Reshaping a minibinder against an Aeromonas tetratricopeptide repeat protein

The surface this binder covers is a run of helices and short loops on a tetratricopeptide repeat protein from Aeromonas, where aromatic and aliphatic patches lie among polar side chains. The 91-residue minibinder meets it with its third and fourth helices.

Target sequence: MTYGEYTGDDAAHDMIEKEKFMKQKYQEAVSYEFGIGVDADFLKAIEIYEIAALRGHPQSNLKLGILYFHGHGVTQNINKAIKYFWKAGERGCALSYFTLGWIYDEGVLIPKDDDKAEYCYKKSAEKGNGNAQYNLSQLCLKISEKKAKKSYEKNQ

Starting binder: MEEEEEEVYKKVRDVLKNSGNKEFYERFEEIYERMSGNEDLRKLMYRALKYALDFKKEKASDSSYFFRFEHSIDTLEDILEVVLKEQRKKQ

The predicted pose of the binder on its target:
């Protein structure tokens, strides 16, 4: 490492190099996942996805979430899948928050959680996912209908 | 093999058509056209679609699968990018 003045141009360069490294690792992992130019190797693909995911690469975290959600090449693990989806969402992946919203909304492999579904749909919609905005609206209507029904039944 | 592949493609098309999301339908048809004419690419496409969709574990309406199709289309586009990059290295 050379010692010198660290400027805004240096920070921009470092971010570009970090993104290139993560994209390179992501593409390498895709190659192993699908056997493109190499023999397919699921465990190696996951290992390489983890390298980029650890550095905050949103697409690598999303991919790991998908792999553990379905149990493709690994034992299915919804808790790990959710953890990776959260990491991707926190790094700007709107689709990952949309996926989380749906998982909590429907209670897929876990109990339903309307509060987390609402939060995740909101985060996804904030990042431009129009389907998340639609689902958020539908969820809020369902919650309101449940509250109104409970109020009615209690007063009977 | 071809029977199973066509079932997967039919299901993907049905869901995308019924979703009303024209952008994703057009993206899928474009990538399908680019990949379906080559046996090796078609096998990769089939694996990615079946793999990402995992129909065994869920009974869901087409609308509840929508996020899965977004993932699948992204995956197919990633696969094609890697394939083209690998072909360029061999040339």

All structures and outcomes here are computed from models of the interface, not measured. Each trial mutates the reference, the best binder so far, and is compared with it.

Trial 1 makes L44→T in helix 3 and V82→L in helix 4. L44 rests on target F34, and V82 on target Q27, V30 and I36. The pair is expected to hurt. T44 only grazes target I36, L82 keeps the same partners, and binder E81 loses its bonds to target K23 and Q27. Either loss could be responsible.

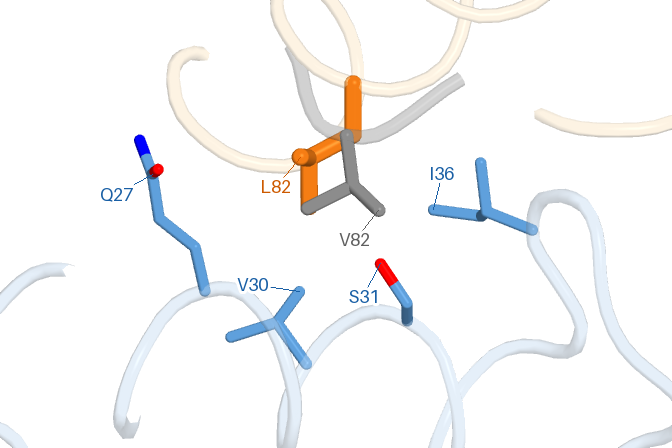
V82→L beside target Q27, V30, S31 and I36, with the old side chain gray, the new one orange and target residues blue. Here and below, any dashes link polar atoms that lie close in one sampled model; the description keeps to bonds found in a majority of the models.

Trial 2 tries Y51→P in helix 3 and K85→E in helix 4. Y51 hydrogen-bonds to target E33 and touches F42, L67 and H72, while K85 bonds to target Q27. The change is predicted to be harmless, though no gain. Neither new residue holds a steady contact, suggesting that the old ones are dispensable.

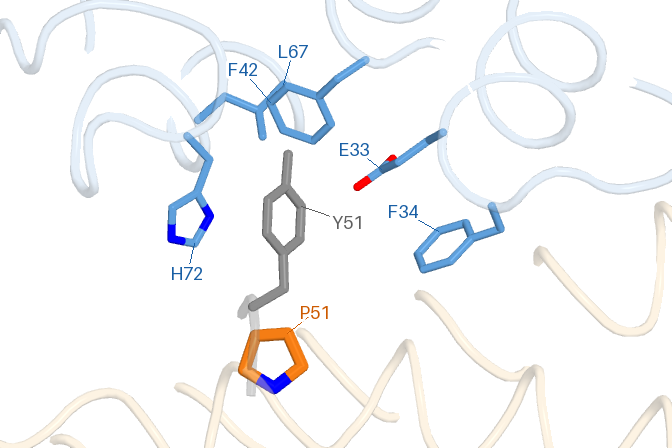
Y51→P with target E33, F34, F42, L67 and H72.

Trial 3 combines Y51→P with E5→Q, off the interface, and F67→K in helix 4, where the ring lies against target F98, T99 and W102. The result is inferior by the score. K67 keeps only target F98, and P51 touches target H72. Since the proline was tolerated before, placing a charge on an aromatic patch is the likelier cause.

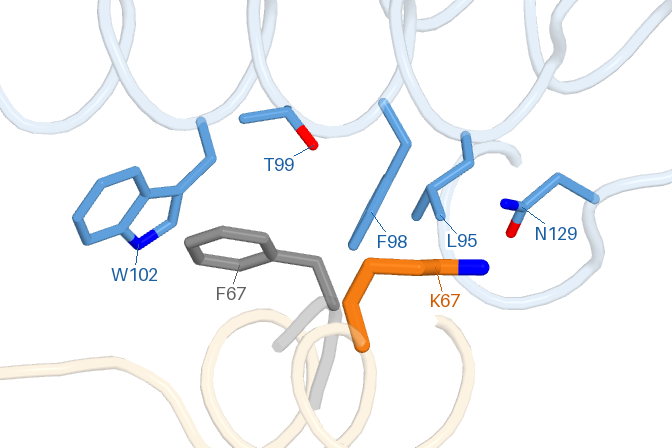
F67→K with target L95, F98, T99, W102 and N129.

Trial 4 pairs F67→K with Y46→F, at a helix 3 position without steady target contact. This is predicted to be very harmful. K67 reaches target F98 and W102, but lysine probably replaces the ring poorly. The contacts do not explain why the penalty is larger this time.

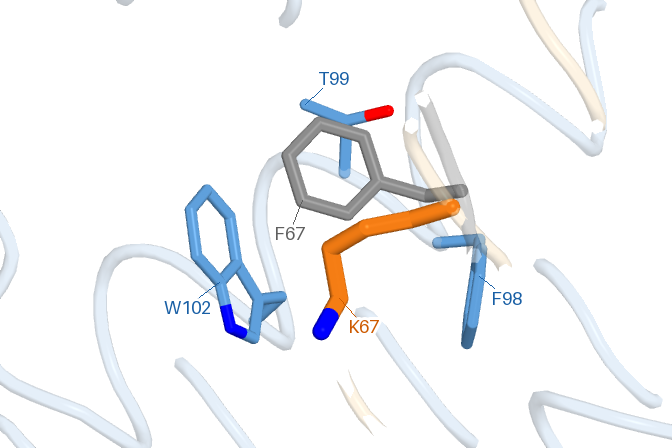
F67→K with target F98, T99 and W102.

Trial 5 puts F67→L on the same patch, with E58→D in a loop that grazes target W102 and I79→A in helix 4, over target F34. The set is expected to hurt. L67 keeps the patch and adds target F69, D58 has no steady partner, and A79 still meets target F34. Alanine may cover that ring too thinly, and binder E81 also loses its salt bridge.

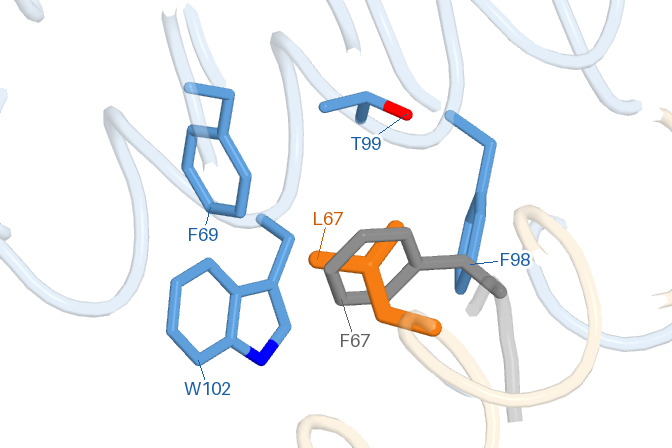
F67→L with target F69, F98, T99 and W102.

Trial 6 makes S64→V, E70→Q and E81→K along helix 4. S64 touches target W102, E70 hydrogen-bonds to target N131, and E81 forms a salt bridge with target K23. The design is far inferior by the score. Its placement on the target is too uncertain to read contacts from, though reversing the charge opposite a lysine is a plausible cause.

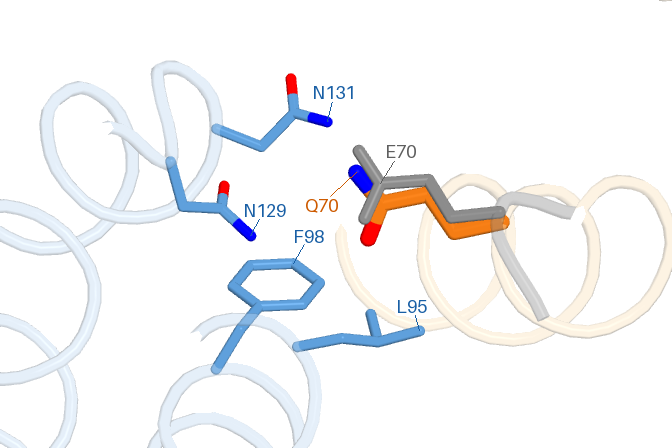
E70→Q with target L95, F98, N129 and N131.

Trial 7 revisits the helix 3 tyrosine with Y51→N and adds H71→V in helix 4. H71 sits against target L62, I66 and L95 and hydrogen-bonds to T99. Together they are predicted to be harmful. N51 has no steady contact, and V71 retains only target I66, so valine may be too short and nonpolar for this site.

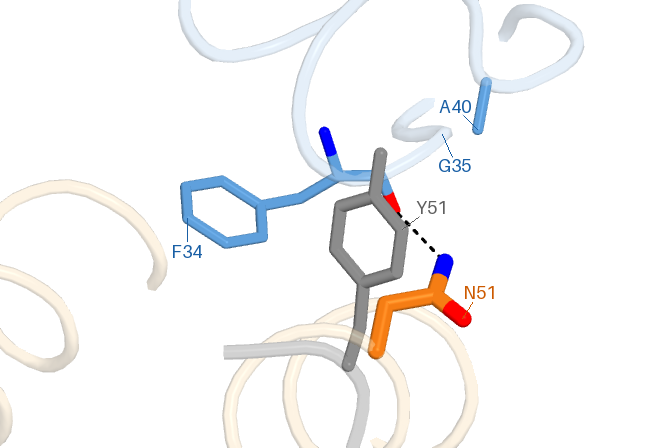
Y51→N, with the old binder laid onto the new pose, near target F34, G35 and A40.

Trial 8 replaces that histidine through H71→E and makes S64→D beside target W102. The design is level with the reference by the score. E71 forms a salt bridge with target K63 while touching I66 and L95, and D64 hydrogen-bonds to target W102. These polar links may offset the lost histidine bond.

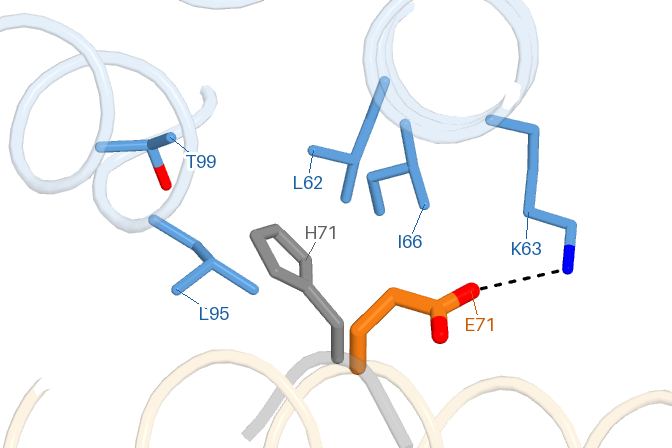
H71→E with target L62, K63, I66, L95 and T99.

Trial 9 makes F67→M, facing target F98, T99 and W102, and I79→V, facing target F34. The pair is expected to help, and it becomes the reference. M67 keeps those partners and adds target F69, V79 holds its contact, and binder D74 gains a hydrogen bond to target Q59. Flexible methionine may fit the patch well, but leucine reached F69 too, and neither mutation is tested alone.

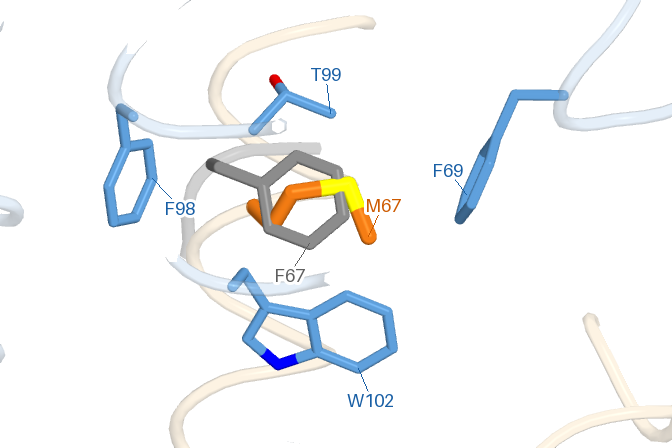
F67→M with target F69, F98, T99 and W102.

Trial 10 introduces H71→M and T75→M in helix 4. H71 now hydrogen-bonds to target H70 and T99, while T75 touches target F34 and bonds to K63. The result is inferior by the score. Both methionines preserve the packing but lose the hydrogen bonds, which suggests that nonpolar contact alone is not enough here.

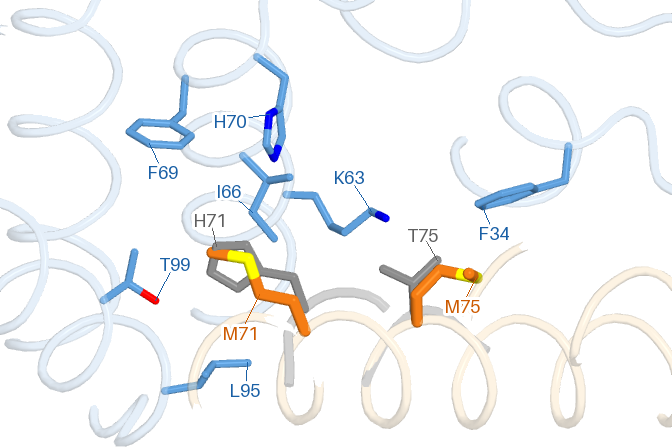
H71→M and T75→M with target F34, K63, I66, H70, L95 and T99.

Trial 11 makes L44→R, E70→M and E81→D. L44 brushes target F34, E70 bonds to target N129 and N131, and E81 to target K23 and Q27. These are expected to hurt badly. R44 finds the backbone of target G35, but M70 and D81 lose the glutamates' bonds. Methionine lacks the carboxylate, and aspartate is probably too short to reach.

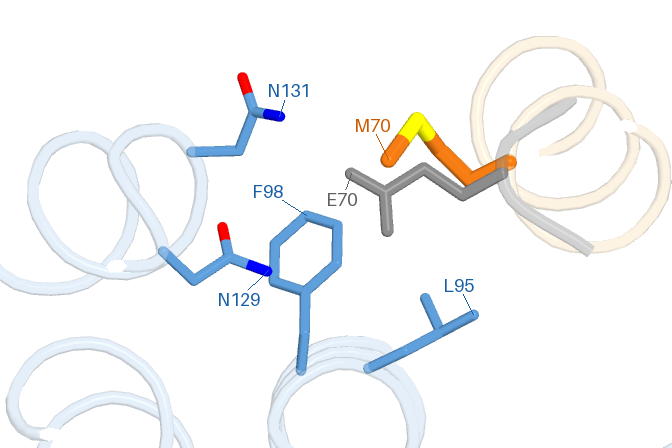
E70→M with target L95, F98, N129 and N131.

Trial 12 tests T75→V, E81→W and E86→M in helix 4. T75 and E81 bond to target K63 and K23 respectively, and E86 lies on target I36 and G37. The combination is predicted to be harmful. V75 keeps only target F34, W81 skims its old partners, and M86 keeps target I36. Losing the links to both lysines is the likely cost.

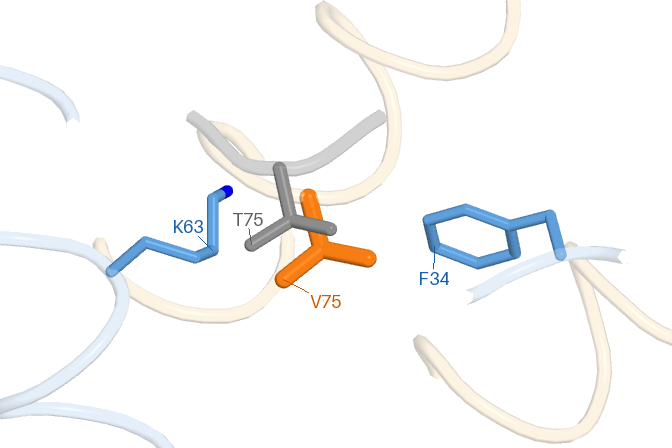
T75→V with target F34 and K63.

Trial 13 makes the loop mutations F55→L and E58→W, plus V79→Y over target F34. F55 grazes target H70 and Q76, and E58 has no steady partner. By the score, this is greatly inferior. L55 meets target H70 and H72, W58 meets target W102, and Y79 adds target I36. Yet binder M67 loses target F69, and binder E70 its bond to target N129, so the added bulk may unseat helix 4.

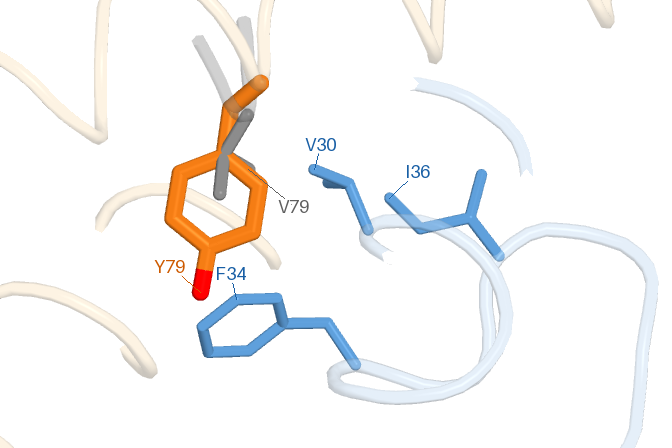
V79→Y with target V30, F34 and I36.

Trial 14 replaces two loop lysines that lack steady target contacts, K57→L and K59→N. This is predicted to be helpful, and both are carried forward. L57 settles against target F69, W102 and V108, while N59 just brushes target V108. The leucine plausibly extends the hydrophobic interface, although removing two positive charges may also matter.

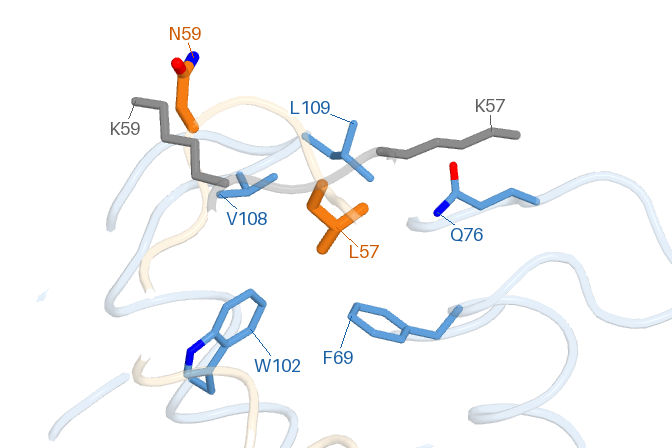
K57→L and K59→N with target F69, Q76, W102, V108 and L109.

Trial 15 makes L44→I in helix 3, with F66→L and V83→A in helix 4. L44 lightly touches target F34, F66 grazes target F98 and N131, and V83 rests on target I36. The design is superior by the score and becomes the reference. I44 sits more firmly on target F34, while L66 and A83 make only glancing contact. That packing may contribute, but several contacts disappear elsewhere, leaving the gain partly unexplained.

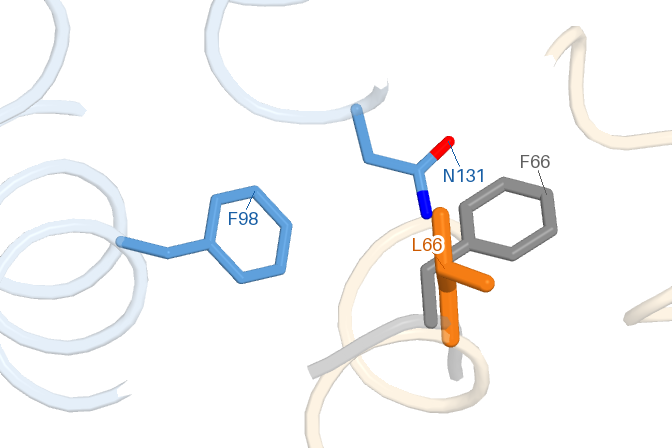
F66→L with target F98 and N131.

Trial 16 tries M45→F and L53→A, at helix 3 positions with no steady target contact. They are expected to hurt. Neither new residue engages the target, but binder I44 shifts from target F34 to I36, and binder Y51 loses target H70. Altered packing within the binder may be moving the helix.

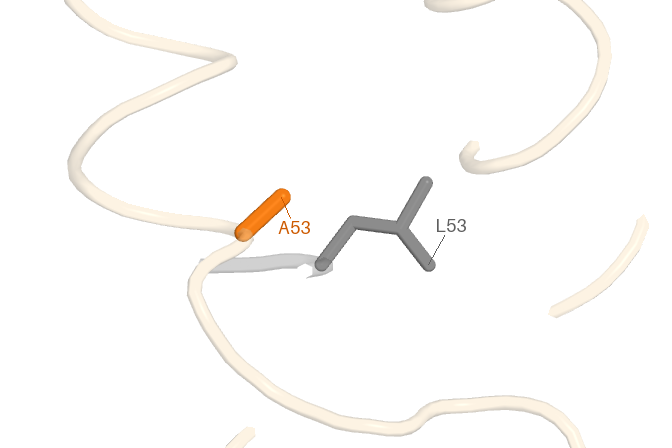
L53→A, with the old binder laid onto the new pose and no target residue close enough to draw.

Trial 17 combines binder E33→N, off the interface in helix 2, with L66→K, where leucine grazes target N131. The pair is predicted to be strongly harmful. K66 lies against target F98 and N131, but binder L57 loses target W102 and binder Y51 loses target H70. A charge beside the aromatic patch may disturb the fit, though the helix 2 mutation could share the blame.

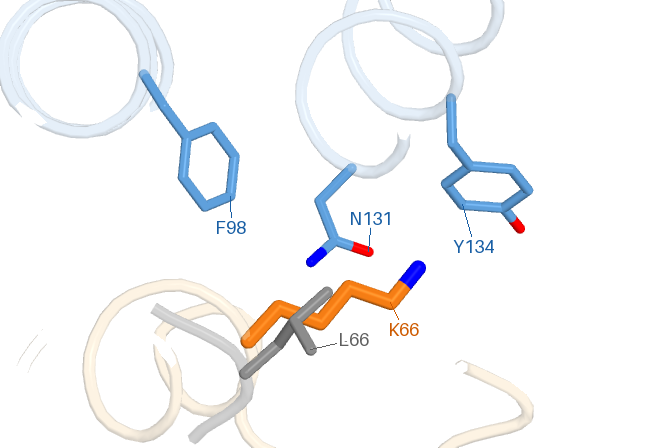
L66→K with target F98, N131 and Y134.

Trial 18 makes K43→R, at a helix 3 position without steady contact, and T75→I, where threonine touches target F34 and bonds to K63. The outcome is inferior by the score. R43 stays unengaged, and I75 touches both partners without the hydrogen bond. As with methionine and valine here, the missing hydroxyl is the likely weakness.

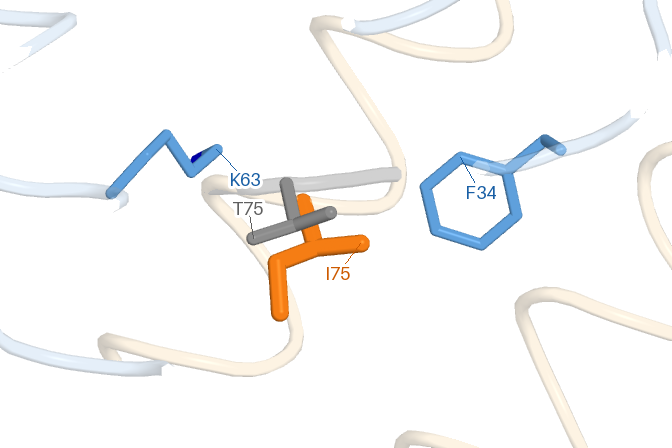
T75→I with target F34 and K63.

The best design is the one from trial 15, far superior to the start by the score and with a confidently predicted interface. It carries L44→I, K57→L, K59→N, F66→L, F67→M, I79→V and V83→A.

Final binder: MEEEEEEVYKKVRDVLKNSGNKEFYERFEEIYERMSGNEDLRKIMYRALKYALDFKLENASDSSYLMRFEHSIDTLEDVLEVALKEQRKKQ

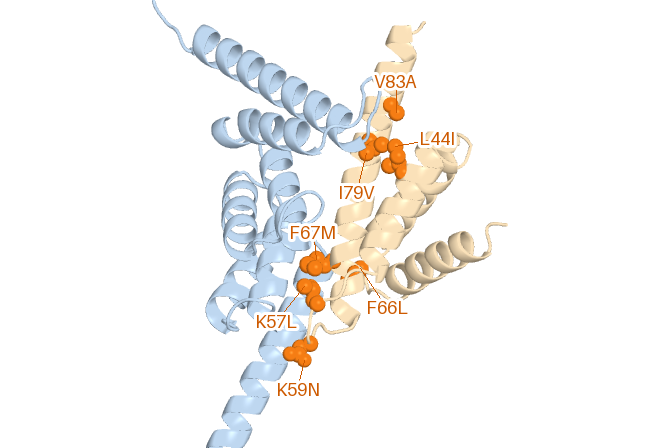
The final complex, with the target pale blue, the binder pale orange and side chains that differ from the start as orange spheres.

The predictions favor a binder that covers two hydrophobic patches with moderately sized nonpolar side chains. Binder M67 and L57 share the patch around target F69, F98 and W102, while binder I44, V79 and V82 cover the one around target F34 and I36. They also favor keeping the polar links along helix 4: glutamate at 70 for target N131, threonine at 75 for target K63, glutamate at 81 for target K23, and a side chain able to form polar bonds at 71, either histidine or perhaps glutamate. Binder Y51 and K85 appear more forgiving.

Because the mutations come in groups, each preference is an inference. The predictions disfavor lysine at binder positions 66 and 67, nonpolar replacements at 70, 71 and 75, a shortened or reversed charge at 81, very small or bulky residues at 79, and large size changes at 45 and 53, even though these two make no steady contact with the target.